Designing a minibinder against a gammaproteobacterial transcriptional regulator

The binder covers a patch of helices, strands and loops on its target, a transcriptional regulator from Gammaproteobacteria. Small and hydrophobic residues make up much of this surface, with charged side chains nearby.

Target sequence, possibly a single domain of the protein: MPINLSQTLKELQDKFGDQHAQIYELIAREDQVMSTYGLECATEIDSEIVALCLGDLVRSNYIKVFDKHNRRPAWEIVKDVAKAS

Starting design, a minibinder of 67 residues: SDAEREARRIYERERAEVRRLRRAGTLTARARRDIADALDFVLFLYYAGYISERQAEEARALKRQLR

A model of the two together, with the target as the first chain:
């Protein structure tokens, strides 16, 4: 099932805040390998805050780590998890 | 845990790289940025709940040396 991006962004804004939602949206729309530096450049959010946001998003099962083609980590949206609860 | 071992591996690798580059006089702005990026992944592991605060503080301390 495709995720409902608008609903998920609202959930993230309510649960965490605007920075978390902004980072999630970027990962969801780009569907690409990005470093924390790359995310910092695209969002203008400090890199340590980006790391915090990524950690919260992984812990809450909104994104997962994906590292398949090089030594740099990437993140991708979790698509197979029900969010009904 | 696998995450703790990875964080230790990254930290030790970057610490050795800082020492090497300083000794060679080649700790450039680009090198500092690349090392900081690797250490930010260690911080991510901490915020994700996979590693201890001690490991996060080690990574932060090494990042401070790169300013």
């Amino acid at each position: 099932m495709p995720i409902n991006l608008s609903q998920t962004l609202k959930e993230l804004q309510d649960k965490f805040g605007d920075q978390h939602a902004q980072i999630y949206e970027l990962i969801a729309r780009e569907d690409q390998v990005m470093s924390t530096y790359g995310l910092e450049c695209a969002t203008e959010i400090d890199s340590e805050i980006v790391a915090l946001c990524l950690g919260d998003l992984v812990r809450s099962n909104y994104i997962k780590v994906f590292d398949k083609h090089n030594r740099r980590p990437a993140w991708e949206i979790v698509k197979d998890v029900a969010k009904a609860s | 845990s696998d995450a703790e071992r990875e964080a230790r591996r990254i930290y030790e690798r970057e610490r050795a790289e800082v020492r090497r580059l300083r000794r060679a006089g080649t700790l450039t702005a680009r090198a500092r940025r690349d090392i900081a990026d690797a250490l930010d992944f260690v911080l991510f592991l901490y915020y994700a709940g996979y590693i201890s605060e001690r490991q996060a503080e080690e990574a932060r301390a090494l990042k401070r040396q790169l300013r």

At the start, the binder rests mainly on its second helix, which meets the target's helical stretch from S47 to R59 and its strand residues V65, P73 and W75. Structures and outcomes alike come from computing and comparing predictions, not from measurement. Every mutation is in the binder, and each variant is made from the best design so far and compared with it. Mutations carry forward only where stated.

1. Y47, in the binder's second helix, lies against target A51 and L52, hydrogen bonds to target E48 and makes a backbone hydrogen bond to target R59. What does Y47A do? Prediction: The variant is predicted to bind far worse. The binder no longer has a reliable placement on the target. Alanine removes both ring and hydroxyl, and its methyl group is probably too short to cover this part of the target helix.

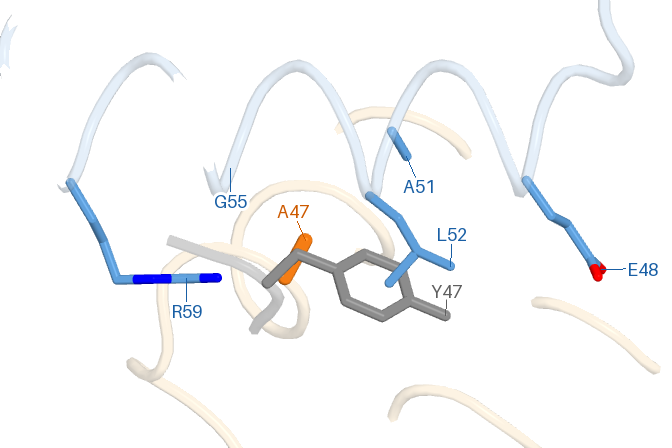
Y47A beside target E48, A51, L52 and R59, with the old side chain in gray, the new one in orange and target residues in blue. The close-ups each come from a single predicted structure, whose polar contacts are dashed; the text follows the consensus of the predictions, so the two can differ.

2. Can Y47K stand in for the same tyrosine, which touches the target's acidic E48 as well as A51 and L52? Prediction: Lysine comes out far behind in the prediction. No dependable complex forms. Although its charge complements target E48, a flexible, charged side chain seems a poor cover for the nonpolar pair beside it.

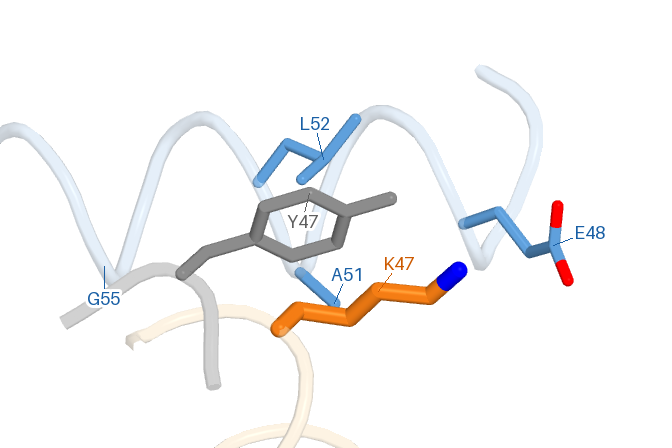
Y47K with target E48, A51, L52 and G55.

3. Binder A48, next along the helix, sits against target G55 and V58. How does A48Y fare? Prediction: Binding is predicted to be much worse. The binder's position becomes uncertain. Glycine has no side chain, so target G55 lets the helices approach closely, probably leaving room for a methyl group but not a ring.

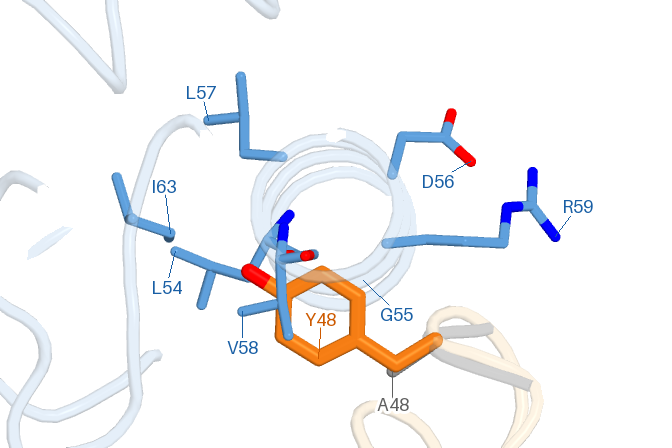
A48Y laid onto the earlier design's pose, with target G55, V58 and R59.

4. Binder A38, also in the second helix, has no lasting contact with the target. What follows from A38S? Prediction: This variant comes out ahead in the prediction, and A38S is carried forward. Serine adds a hydroxyl but likewise finds no steady partner on the target, so the contacts do not explain the gain.

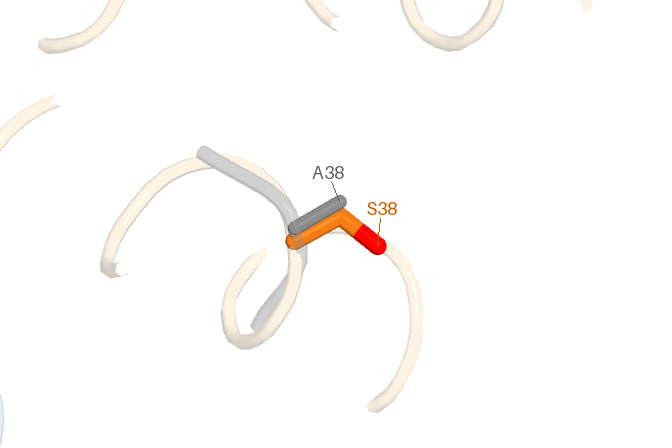
A38S, with no target residue close enough to be drawn.

5. Binder R33 rests on target Y37, binder A48 meets target G55 and V58, and G49 in the binder's loop has no regular partner. What happens with R33F+A48Y+G49Q? Prediction: The combination is predicted to bind far worse. It has no trustworthy bound arrangement. A48Y was very costly alone and may be enough to account for this, leaving the other mutations unjudged.

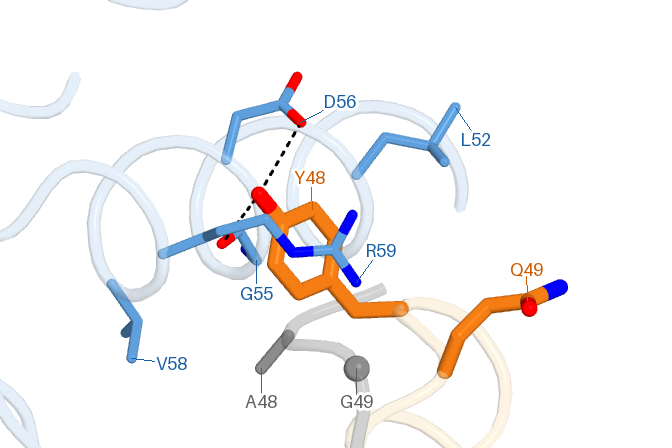
A48Y and G49Q near target G55, D56, V58 and R59.

6. L43, in the binder's second helix, leans on target E48. What is the effect of L43F? Prediction: Phenylalanine comes out far behind in the prediction. It still touches target E48, so a lost partner is not the explanation. Perhaps the larger, rigid ring fits less comfortably between the helices.

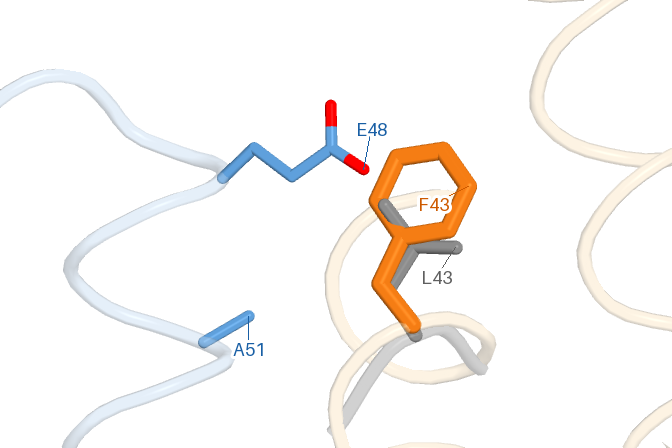
L43F beside target E48 and A51.

7. Binder R33 lies against the ring of target Y37. How does R33H compare? Prediction: The histidine variant is predicted to bind worse. The contact with target Y37 persists, leaving the cause unclear. Arginine's longer reach and positive charge may suit that aromatic ring better.

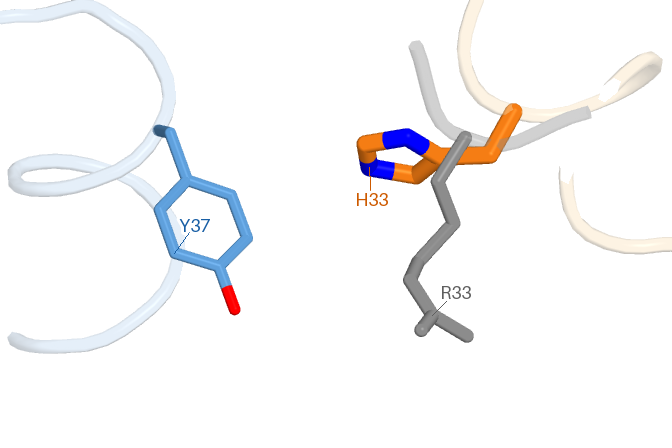
R33H beside target Y37.

8. E6, in the binder's first helix, makes no consistent contact with the target. What does reversing its charge with E6R do? Prediction: It comes out behind in the prediction. The arginine does form a salt bridge with target D67, so the new contact does not account for the loss. Exposed ion pairs often yield little, because both partners are already well solvated by water.

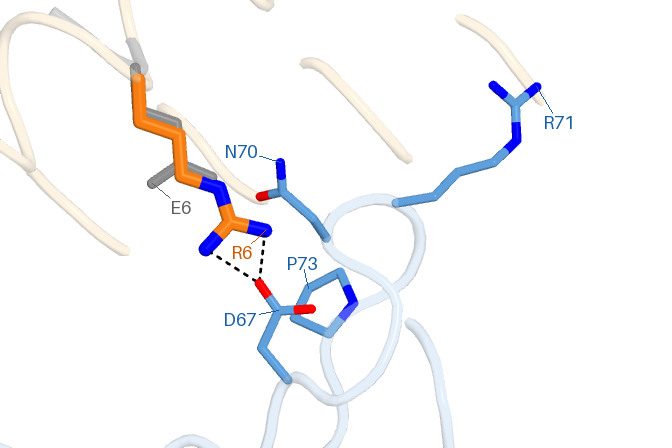
E6R with target D67, N70, R71 and P73.

9. Binder F44 nestles among target L54, G55, V58, V65 and W75. Y50, in the binder's loop, grazes target V58, while E17, in its first helix, has no steady partner. What comes of E17R+F44V+Y50R? Prediction: Together they are predicted to bind better, and all three join A38S in the best design so far. Binder V44 meets target A51, L54 and W75, binder R50 only brushes target V58, and binder R17 remains unengaged. Elsewhere, binder D34 and D37 gain salt bridges to target R72 and binder F41 reaches target V65, while binder D40 loses its hydrogen bond to target S47. The smaller valine may let the helix settle toward the target's strands, but no single mutation can be credited.

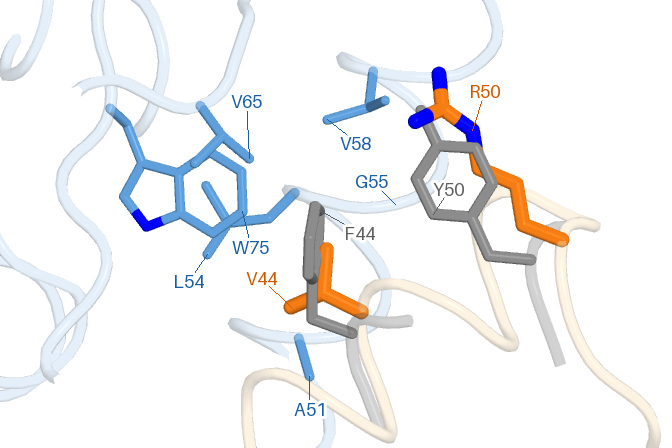
F44V and Y50R with target A51, L54, V58, V65 and W75.

10. In this updated design, binder E6 still lacks a regular target partner. How does E6R fare here? Prediction: The variant is again predicted to bind worse. Binder R6 rests against target D67 and forms a salt bridge with it, while binder Y47 loses its packing against target E48. Any benefit of the ion pair seems outweighed by costs elsewhere.

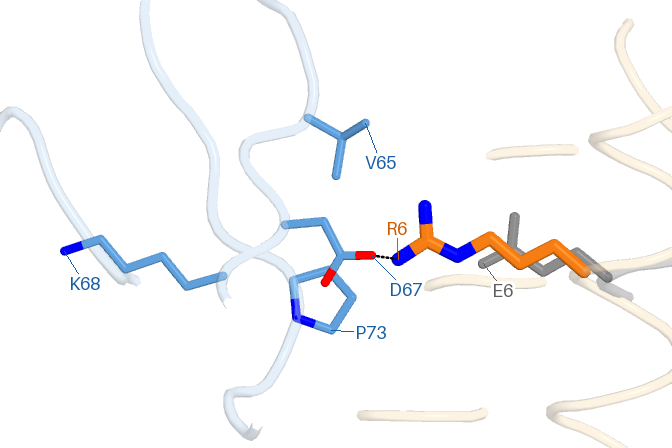
E6R with target V65, D67, K68 and P73.

11. Binder L43 now only skims target E48 and A51. What happens with L43R? Prediction: Arginine comes out far behind in the prediction. That is despite a new salt bridge to target E48. Since phenylalanine also fares badly, leucine may matter for its compact shape or for the binder's own fold, though the contacts cannot settle this.

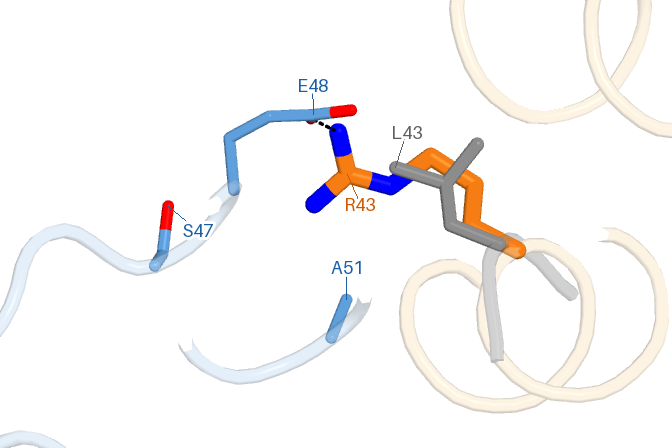
L43R beside target S47, E48 and A51.

12. Binder Y47 still hydrogen bonds to target E48 and lies against target E48, A51 and L52. What does Y47L do? Prediction: Leucine is predicted to bind better, and Y47L is carried forward. It gives up target E48 but keeps target A51 and L52, along with the backbone hydrogen bond to target R59. The binder shifts and engages its first helix: its I10 meets target P73, and its R13 forms a salt bridge with target D67, although its E6 also nears that like charge. Salt bridges from binder D37 to target R72 and from binder R60 to target E48 disappear. Alongside alanine and lysine, this suggests that position 47 needs hydrophobic bulk more than a hydroxyl.

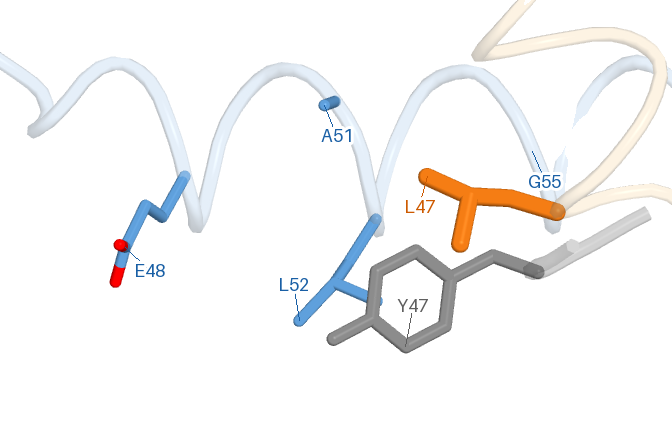
Y47L with target E48, A51, L52 and G55.

13. F41, in the binder's second helix, covers target strand residues V65, P73, A74 and W75. How does F41M compare? Prediction: Methionine comes out behind in the prediction. It reaches the same residues, so the difference may lie in the quality of the fit. A flat, rigid ring probably suits proline and tryptophan better than a flexible chain does.

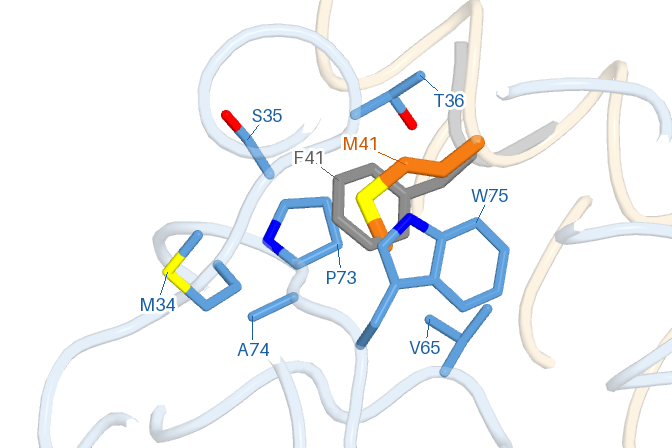
F41M among target residues including V65, P73, A74 and W75.

14. Binder A48 now touches target G55, V58 and R59. What is the effect of A48L? Prediction: Much worse binding is predicted. The binder cannot be placed with any certainty. Leucine, like tyrosine before it, probably props the helices apart, which points to size as the limit here.

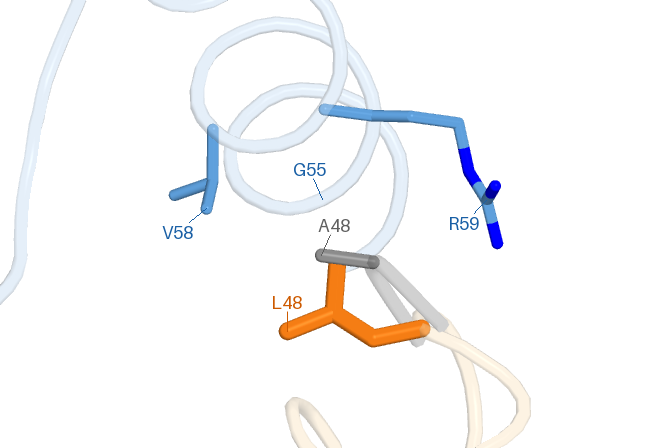
A48L beside target G55, V58 and R59.

15. L45, in the binder's second helix, contacts target V65. What follows from L45G? Prediction: The glycine variant comes out far behind in the prediction. No well-defined complex remains. Glycine removes a hydrophobic side chain and also tends to loosen helices, and either effect could be responsible.

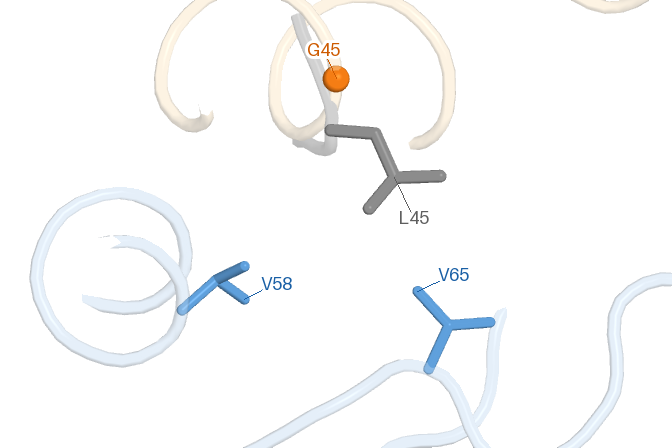
L45G with target V58 and V65.

16. Binder V44 meets target A51, L54 and W75, binder L47 covers target A51 and L52, and the binder's terminal R67 has no lasting target contact. What comes of V44F+L47Y+R67Q? Prediction: This set is predicted to bind far worse. Its placement is unreliable, even though F44 and Y47 both belonged to the starting binder. Their fit may depend on the mutations made since, and a role for R67Q cannot be excluded.

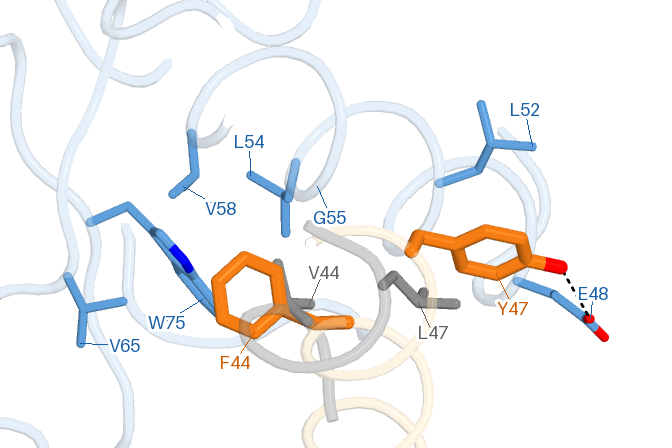
V44F and L47Y with target E48, L52, L54, V58 and W75.

17. Binder E6 touches target V65 and sits near target D67, binder D37 rests on target S35, and binder F41 covers the target's strand patch. How does E6H+D37Y+F41I fare? Prediction: The trio comes out far behind in the prediction. No convincing bound position emerges. Losing the ring at position 41 may contribute, as methionine suggests, but the mutations cannot be separated.

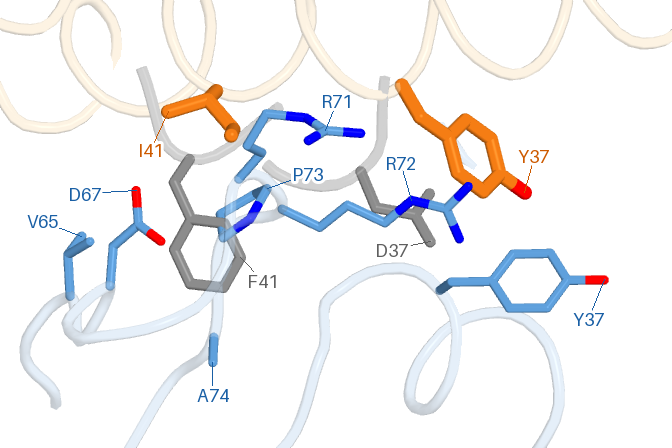
F41I and D37Y with target Y37, V65, R72, P73 and A74.

18. Binder V44, L47 and A48 together line the target helix from A51 to R59, with the valine also reaching target W75. What does V44Y+L47Y+A48L do? Prediction: The variant is predicted to bind much worse. It finds no dependable seat on the target. Enlarging all three side chains probably crowds the interface, and A48L alone is already enough for a large loss.

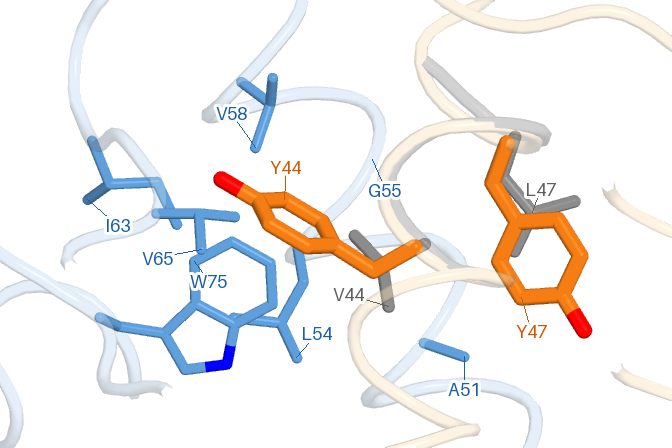
L47Y and V44Y laid onto the earlier design's pose, with target A51, L54, G55, V58 and W75.

19. R13, in the binder's first helix, forms a salt bridge with target D67, hydrogen bonds to the backbone of target N70 and lies against target R71. What happens with R13E? Prediction: It comes out about level in the prediction and is not carried forward. Binder E13 now sits near the like charge of target D67, but binder E6 no longer does. Binder E14 gains a salt bridge to target R72, which binder R17 also touches despite their shared charge. This polar edge seems able to trade one set of pairings for another.

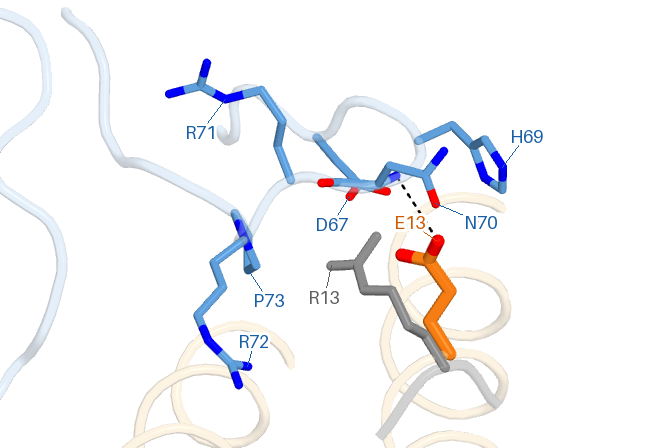
R13E with target D67, N70, R71 and R72.

The best design overall carries E17R+A38S+F44V+Y47L+Y50R. It is predicted to bind far better than the starting design, and its interface is modelled with confidence.

Final design: SDAEREARRIYERERARVRRLRRAGTLTARARRDIADSLDFVLVLYLAGRISERQAEEARALKRQLR

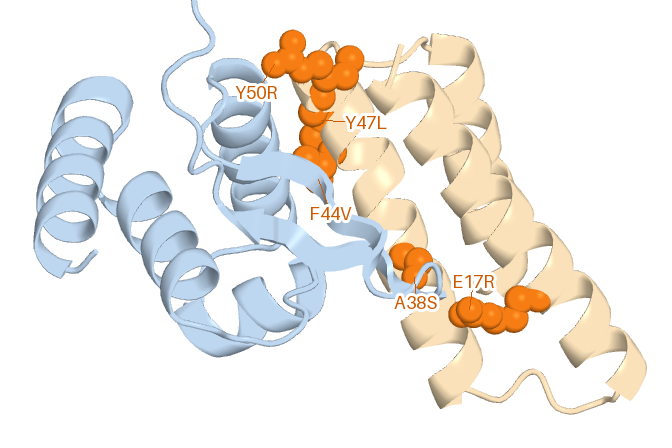
The whole final complex, with the target in pale blue, the binder in pale orange and side chains that differ from the start as orange spheres.

What does this target want from a binder? The predictions favor a helix whose hydrophobic side chains are sized to the surface beneath them. Binder position 41 does better with phenylalanine than methionine over target V65, P73, A74 and W75, with leucine at 45 alongside. Position 47 needs hydrophobic bulk over target A51 and L52, and leucine is the best of those tried. Position 48 should stay as small as alanine opposite target G55. Valine at 44 fits against target A51, L54 and W75, though its support comes only from combined mutations. The predictions also favor keeping binder R33 and L43, and serine at 38, which touches target P73 in the final complex.

They disfavor bulk at binder position 48, alanine or lysine at 47, glycine at 45, and phenylalanine or arginine at 43. Salt bridges are a poor guide here: the variants that add one from position 6 or 43 are predicted to bind worse, while reversing the charge at 13 changes little. On this surface, the predictions reward a close hydrophobic fit more reliably than added charge pairs.